Minibinder against NatE: notes on the modelled interface, residue by residue

The chemical problem at this site is that greasy and charged features sit side by side. The target is NatE, an N-terminal methionine N(alpha)-acetyltransferase from Dacrymycetaceae, and the patch facing the binder mixes exposed aromatic rings, small aliphatic side chains, lysine and arginine, and loop backbone with polar groups to satisfy. A binder has to cover the greasy parts while pairing the charges and hydrogen-bonding groups around them. The structures described here are computer models, and every effect on binding is the output of a calculated interface score, with no experiment behind it.

Target sequence: MMTSDTLTTHLSPTPAADAVPIQRVARSPEWKQPGPARITTASLTKNNIGTVKRINQVVFPISYSAKFYDESLAPDLDEFNRLVYYNDVPVACVCCRFDKTPGSDSAKLYIATMAVLAAYRSLTIGKQTLALVLHAAASHKAPRISHVYVHVQVSNTDARKFYEREGFTVAAEVKGYYKKIAPADAWLMERAVTPEDAGHKEGSADRPIAV

Starting binder, a 63-residue minibinder: MKSEKEQAEERARRLIREYVEGRRSGSLSKEELRDLATEIVRLSNKYELPNELEYIEAIDRLN

Here is the predicted structure of the unmutated complex.
């Protein structure tokens, strides 16, 4: 838990109860953004992978190795791995891996990390990011991708609910999956890739997804 | 003269104080808090600031 040591004082108290919000015209702080938010994405590159690492470090209680990030840049993962921007500021990311089973004519796609900074949850960024991954998985031909799966720490009920709403189910409980944190157990959650996933399109609402 | 990184750190700290107070007091809407967080995240990522992103993440996890 971060302490308030770096925040030496609280700001002045809230405005008085009799303060009149005069249409908030005088409230144009430099950080306020006019208009509706724009969500865009980019493929991972050597230039943006450091930002992916920072987001993962903030969201997840475990650290991922330099090798993990090098592997996330593999050309055959380019269609799955994304950095996601809110008003041109990176706030989310996804890093996937192939899981090929010897003797099988298909593969699974593993979501190794899928992170959305807390302030941007409830904006459908996670759903949209997953939809892009599923669309790419459904369109992938060699090998065919049959399922997408993810591990969710058993205490992370919000992530479990998110994946359940997106059609994932718990396939197993993996005891001791996490070696250095508690609880150590994870839900293995899995979803079949369907033909409908390849036909996914944004609704008629004017929210662009740039690739 | 302060470096660009030092200036960004000072600005981020001021914005974090605004975020904490606005959230605690209810004086900022969810949209305003998100815009404020967006500027903090922008600074933190651009200048690789220590801990600023972690502070916002921790606060938001506590509701």
């Amino acid at each position: 838990m971060m302490t308030s040591d770096t925040l030496t004082t609280h700001l002045s108290p809230t405005p008085a109860a009799d303060a009149v919000p005069i249409q908030r015209v005088a409230r144009s702080p430099e950080w306020k953004q006019p208009g509706p938010a724009r969500i865009t994405t980019a493929s991972l590159t050597k230039n943006n992978i450091g930002t992916v690492k920072r987001i993962n470090q903030v969201v997840f209680p475990i650290s991922y190795s330099a090798k993990f990030y090098d592997e996330s840049l593999a050309p055959d993962l380019d269609e799955f791995n994304r950095l996601v921007y809110y008003n041109d500021v990176p706030v989310a990311c996804v890093c996937c891996r192939f899981d090929k089973t010897p003797g099988s004519d298909s593969a699974k796609l593993y979501i190794a990390t899928m992170a959305v900074l807390a302030a941007y949850r409830s904006l459908t960024i996670g759903k949209q990011t997953l939809a892009l991954v599923l669309h790419a998985a459904a369109s992938h031909k060699a090998p065919r991708i049959s399922h997408v799966y993810v591990h969710v720490q058993v205490s992370n009920t919000d992530a479990r609910k998110f994946y359940e709403r997106e059609g994932f189910t718990v396939a197993a409980e993996v005891k001791g999956y996490y070696k250095k944190i508690a609880p150590a157990d994870a839900w293995l959650m899995e979803r079949a890739v369907t033909p409908e996933d390849a036909g996914h399109k944004e609704g008629s609402a004017d929210r662009p997804i740039a690739v | 003269m302060k470096s660009e990184k030092e200036q960004a750190e000072e600005r981020a700290r001021r914005l974090i104080r605004e975020y904490v107070e606005g959230r605690r007091s209810g004086s900022l809407s969810k949209e305003e808090l998100r815009d404020l967080a967006t500027e903090i995240v922008r600074l933190s990522n651009k200048y690789e600031l220590p801990n600023e992103l972690e502070y916002i993440e921790a606060i938001d996890r506590l509701n």

In the starting model, binder helix 2 did most of the work. Its E32, L36 and E39 lay against the target's W31, with E32 also in a salt bridge to the target's K32. R34 and T38 reached the target's Y86 and Y120, and V41 covered the target's V89 and L117. Binder helix 3 added L53 against the target's V58, and E57 in a salt bridge to the target's R121. Helix 1 contributed less, chiefly a salt bridge from R11 to the target's E30. This was the first template.

The first candidate carried S27A+L49E, both in binder loops. S27 had no steady contact with the target, while L49 made a hydrogen bond from its backbone to the target's R54. The pair is predicted to bind much worse than the template, which stayed as it was. The variant could not be placed reliably on the target, so its new contacts can't be read. The old hydrogen bond came from the backbone, so the loss of the leucine side chain does not explain the result by itself.

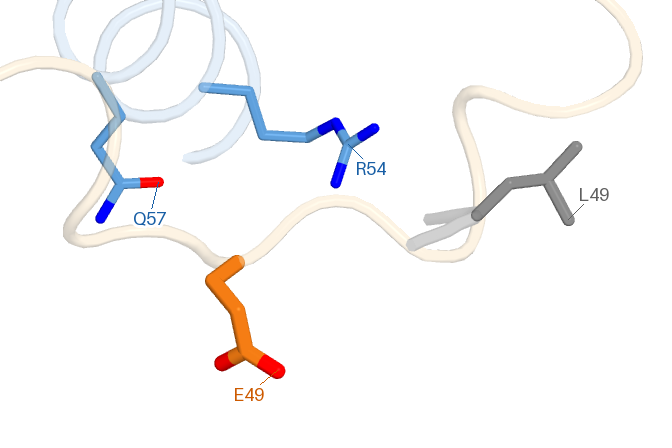
Binder mutation L49E, with the variant laid onto the earlier design's pose, near the target's R54 and Q57; the old side chain is gray, the new one orange and the target's residues blue. Throughout, dashed lines are the polar contacts of just the one model drawn; the text counts only contacts that most of the models share.

R17I came next, in binder helix 1, where the arginine rested against the target's L11. This candidate is predicted to bind about as well as the template, and it was not carried forward. I17 had no steady contact of its own. The pose moved a little, R34 gained a hydrogen bond to the target's S122, and N45 lost one to the target's R54. The likely reading is that R17's single contact was worth little.

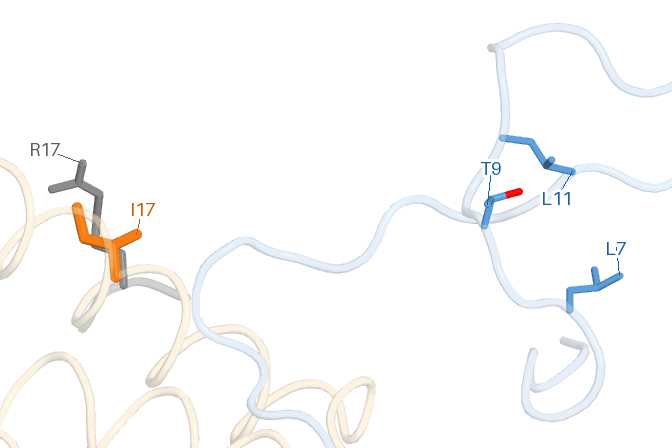
Binder mutation R17I, with the target's L7, T9 and L11.

The next candidate joined N45V+L53D. N45, in helix 2, hydrogen-bonded to the side chain of the target's R54 and the backbone of its P90; L53, in helix 3, sat against the target's V58. Together the mutations are predicted to bind much worse, so the template was kept. V45 still lay against P90, but D53 had only slight contact with the target's R54, Q57 and V58. The pose shifted, and T38, E57 and D60 each lost a contact. A charged aspartate is probably a poor partner for a valine, though the pair leaves the share of each mutation open.

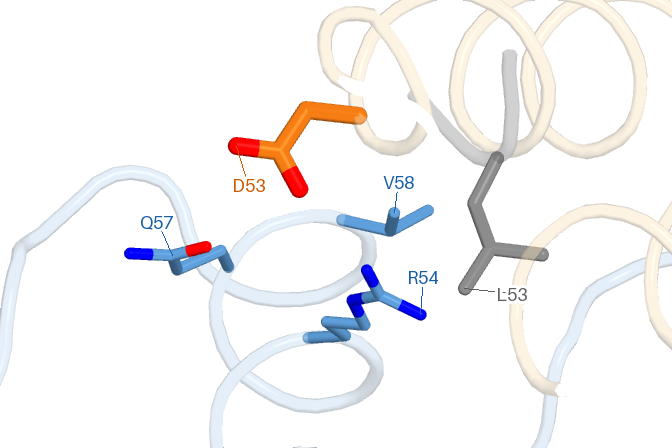
Binder mutation L53D, with the old binder laid onto the new pose, beside the target's R54, Q57 and V58.

T38V changed one residue in the middle of helix 2. The threonine packed between the target's Y86 and V89 and hydrogen-bonded to the target's Y120 through both its backbone and its side chain. The valine version is predicted to bind much worse, and the template did not change. No dependable pose came out of the modelling, so there are no new contacts to compare. Valine is close to threonine in size but has no hydroxyl, so the lost side-chain hydrogen bond is the likeliest cost.

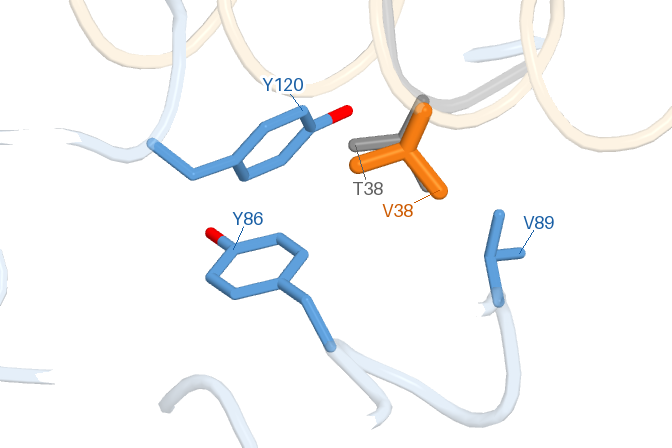
Binder mutation T38V, with the variant laid onto the earlier design's pose, among the target's Y86, V89 and Y120.

In E32A, the mutation fell at the start of helix 2, where the glutamate packed on the target's W31 and formed a salt bridge with its K32. The candidate is predicted to bind worse, and it was set aside. A32 still touched W31, but it had no charge to offer K32. The pose shifted as well, and the hydrogen bonds from S44 and L49 to the target's R54 disappeared. Losing the charge pairing with K32 probably accounts for at least part of the drop.

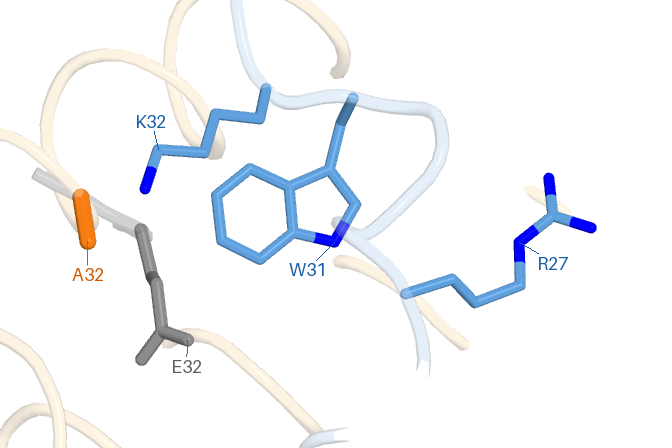
Binder mutation E32A, with the target's R27, W31 and K32.

R34E+D35T altered two neighbours in helix 2. R34 packed on the target's Y86, Y120 and L123 and hydrogen-bonded to the backbone of A119; D35 packed on the target's W31 and Q33 and hydrogen-bonded to the backbone of Q33. This double mutant is predicted to bind much worse than the template, which remained in place. The binder took up a different pose, in which E34 had no steady contact and T35 lay against the target's P21. One mutation reversed a charge and the other removed one, which may be why the original arrangement was lost; which mattered more can't be told.

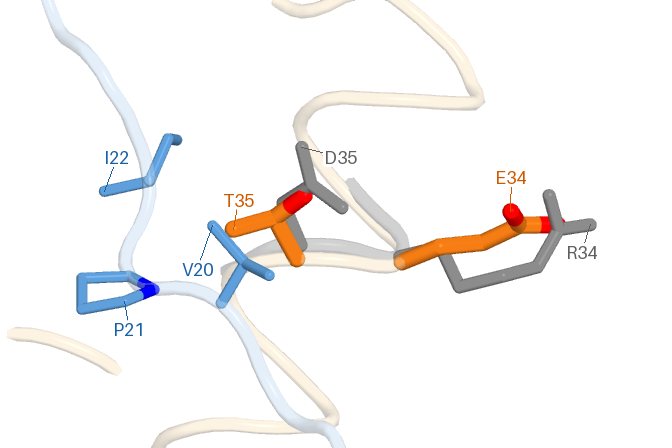
Binder mutations R34E and D35T, with the old binder laid onto the new pose, near the target's V20, P21 and I22.

L62Q lay almost at the end of the binder, in helix 3, at a leucine with no steady contact with the target. This candidate is predicted to bind better, and L62Q was carried into the template. Q62 touched nothing steadily either, and the model even lost hydrogen bonds from S44 and L49 to the target's R54 and from D60 to the backbone of A119. The contacts do not explain the gain.

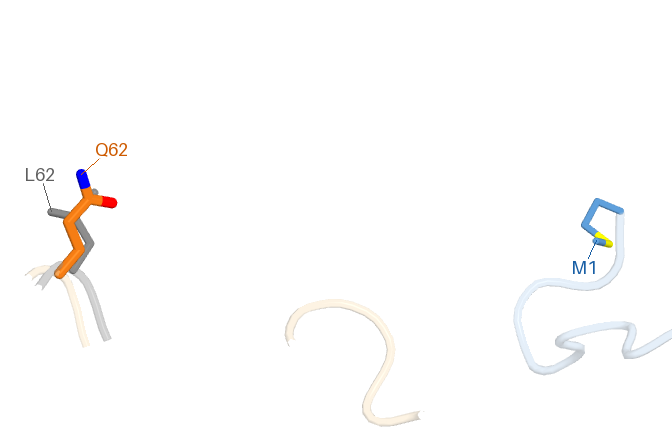
Binder mutation L62Q, with the target's M1.

On the new template, D35N+E48K was tried. D35 now packed on the target's W31, K32 and Q33 and kept its hydrogen bond to the backbone of Q33, while E48, in a loop, made slight contact with the target's R54. The pair is predicted to bind much worse and was dropped. N35 held on to W31 alone, and K48 had no steady contact. L49 regained its backbone hydrogen bond to R54, but E32 lost its salt bridge and packing with K32, and D60 lost its packing on A119. Both mutations took negative charge away from a region where the target shows K32 and R54, a plausible cause.

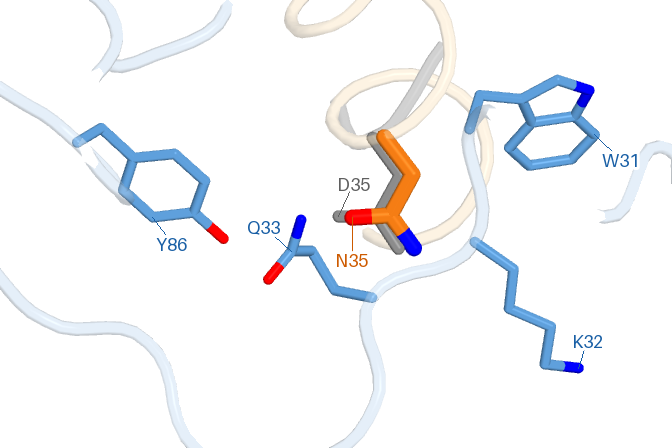
Binder mutation D35N, with the old binder laid onto the new pose, near the target's W31, K32, Q33 and Y86.

A37L+L53F enlarged two side chains. A37, in helix 2, lightly touched the target's A119 and Y120, and L53, in helix 3, packed on the target's R54 and V58. The combination is predicted to bind much worse, and the template stood. The model gave no placement that could be trusted, so neither new side chain has readable contacts. Extra bulk that the interface could not absorb is a reasonable guess, but this candidate cannot say at which position.

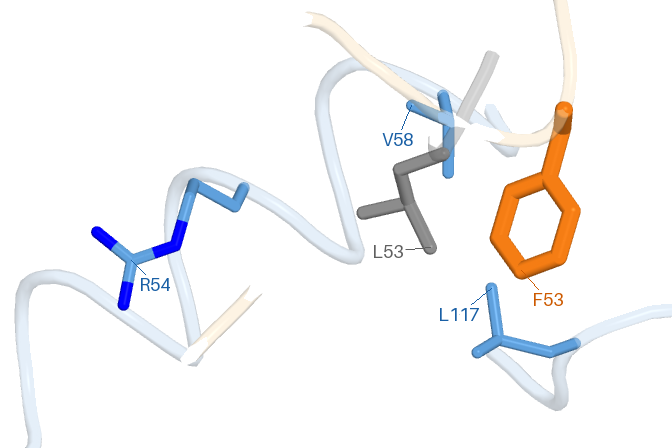
Binder mutation L53F, with the variant laid onto the earlier design's pose, near the target's R54, V58 and L117.

L36A+E54K followed. L36, in helix 2, packed on the target's W31; E54, in helix 3, only grazed the target's V58. The candidate is predicted to bind worse, and neither mutation was kept. A36 still met W31 and K54 still grazed V58, but D35 lost its packing on Q33 and its hydrogen bond to the backbone there. Alanine offers the tryptophan less greasy surface than leucine does, which may explain part of the loss.

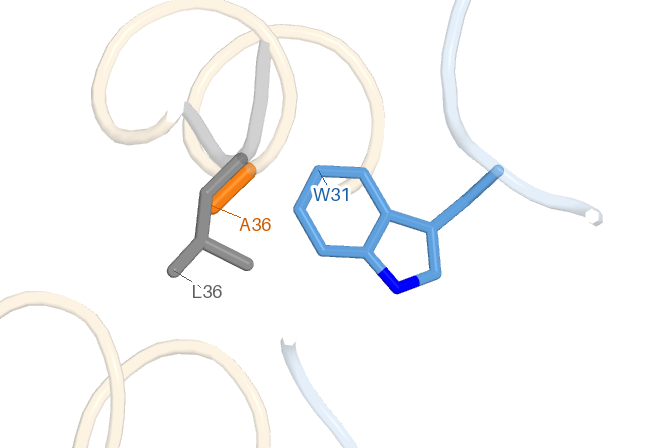
Binder mutation L36A, with the old binder laid onto the new pose, beside the target's W31.

The next candidate carried R23K+N45L. R23, in helix 1, had no steady contact with the target. N45 had by now only slight contact with the target's T51, R54, V89 and P90. Together these mutations are predicted to bind much better, and both went into the template. K23 remained without contact, while L45 packed on T51, R54 and P90. L49 regained its backbone hydrogen bond to R54, and E54 gained a salt bridge with R54 and packing on V58. The greasy leucine is the likelier source of the gain, since position 23 touches nothing, but the two were not tested apart.

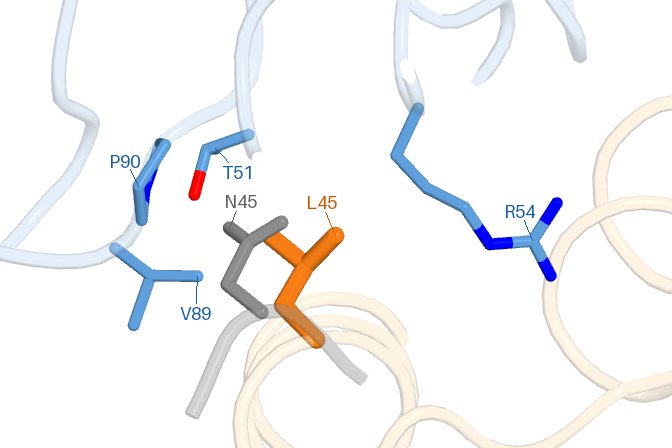
Binder mutation N45L, with the target's T51, R54, V89 and P90.

R42Y replaced an arginine in helix 2 that packed on the target's V89. It is predicted to bind about as well as the template, which was left unchanged. Y42 kept V89 and added packing on the target's W31 and E30, with a hydrogen bond to E30. In the shifted pose, R11 gave up its salt bridge with E30 for new contacts with the target's A26 and S28, R14 met V25, and E32 lost its contacts with W31 and K32. The gains and losses seem to have offset each other.

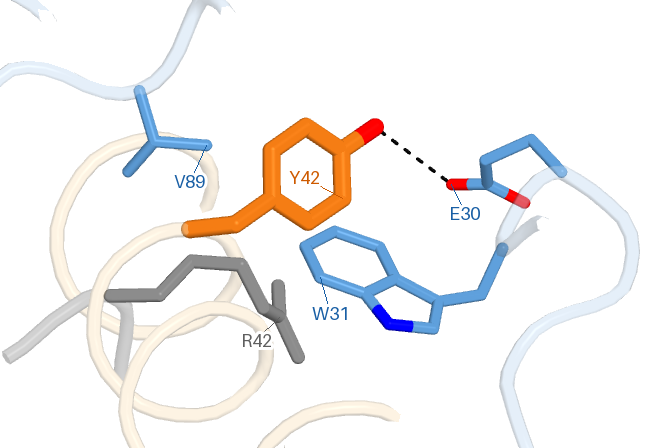
Binder mutation R42Y, with the target's E30, W31 and V89.

Y55E+D60M changed two residues of helix 3. Y55 had no steady contact with the target, and D60 packed on its A118 and A119. The pair is predicted to bind about as well as the template, and was not adopted. E55 stayed free of contact and M60 packed on the same two alanines. The hydrogen bonds from L49 to R54 and from R61 to the backbone of V59 were lost, as was the salt bridge between E54 and R54. The unchanged packing at position 60 may be why so little changed.

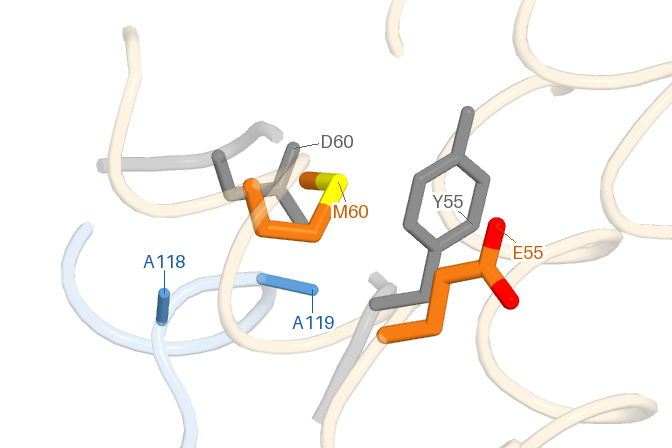
Binder mutations D60M and Y55E, with the target's A118 and A119.

R14K+L45S returned to position 45. R14, in helix 1, barely met the target's T8, whereas L45 packed on the target's T51, R54 and P90. The candidate is predicted to bind much worse, and the template was retained. K14 had no steady contact, and S45 kept only P90. T38 also lost its packing on Y86, E54 its salt bridge with R54, and R61 its hydrogen bond to the backbone of V59. Serine is small and polar, so lost greasy coverage at position 45 is the probable cause, though R14K came with it.

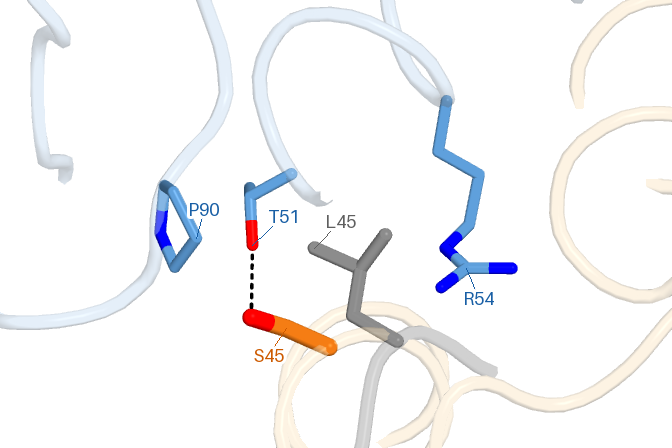
Binder mutation L45S, with the target's T51, R54 and P90.

L53F was then made alone, at the helix 3 leucine that packed on the target's V58. It is predicted to bind much worse, and the template held. F53 found no steady contact at all. The pose shifted, V41 lost its packing on L117, and R61 moved away from both the backbone of V59 and the like-charged R121. The larger aromatic ring probably did not fit where leucine had.

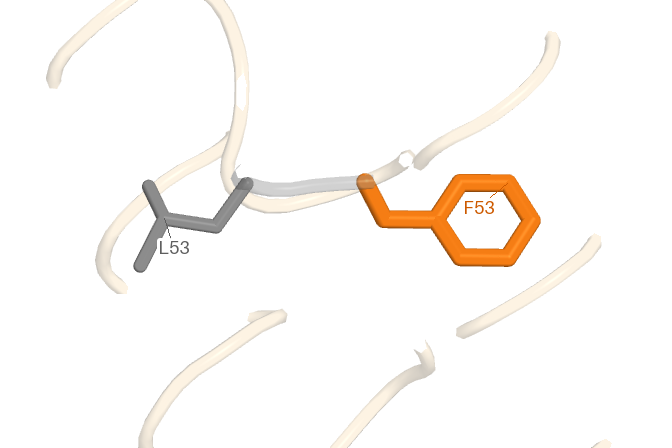
Binder mutation L53F, with the old binder laid onto the new pose and no target residue close enough to be drawn.

A58S concerned a helix 3 alanine with no steady contact with the target. This candidate is predicted to bind about as well as the template, and the mutation was not taken up. S58 made no steady contact either, and the only recorded loss was the hydrogen bond from R61 to the backbone of V59. A small change away from the interface would be expected to matter little.

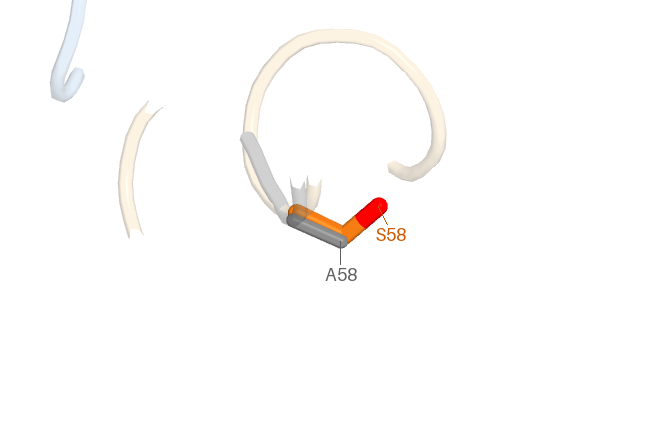
Binder mutation A58S, with no target residue close enough to be drawn.

The overall best was therefore the template carrying L62Q, R23K and N45L, which is predicted to bind much better than the starting design.

Final binder: MKSEKEQAEERARRLIREYVEGKRSGSLSKEELRDLATEIVRLSLKYELPNELEYIEAIDRQN

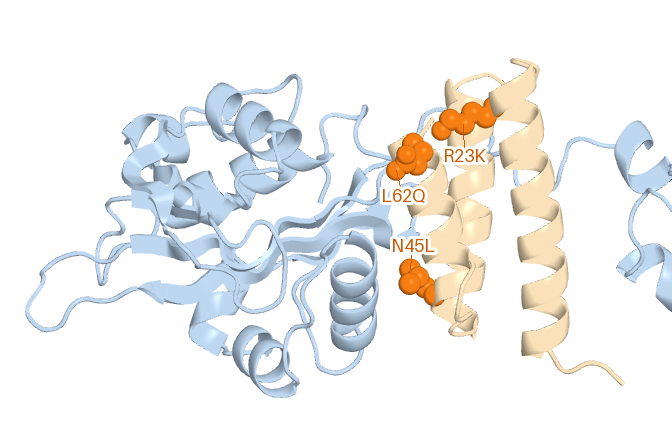
The whole final complex, with the target in pale blue, the binder in pale orange and the side chains that differ from the start as orange spheres.

What the predictions favor for this target is a helix 2 that combines greasy contact with well-placed charge. T38 should stay a threonine, packed by Y86 and V89 and hydrogen-bonded to Y120; even valine is predicted to cost a great deal. Position 53 wants leucine against V58: phenylalanine fared badly alone, and aspartate fared badly in a pair. Position 45 appears to want a leucine over T51, R54 and P90, with serine a poor substitute, though each was tested alongside another mutation. Near W31 and K32, a glutamate at 32 is favored over alanine, and an aspartate at 35 and a leucine at 36 look worth keeping, as does an arginine at 34 facing Y86 and Y120; the evidence for these last three comes only from pairs. Positions 17, 42 and 58 tolerated their single changes, and 55 and 60 tolerated theirs together. Some polar contacts also look expendable, since the hydrogen bond from R61 to V59 vanished in candidates predicted to bind as well as the template. The things to avoid are extra bulk at 53, lost charge at 32, and probably small polar side chains at 45.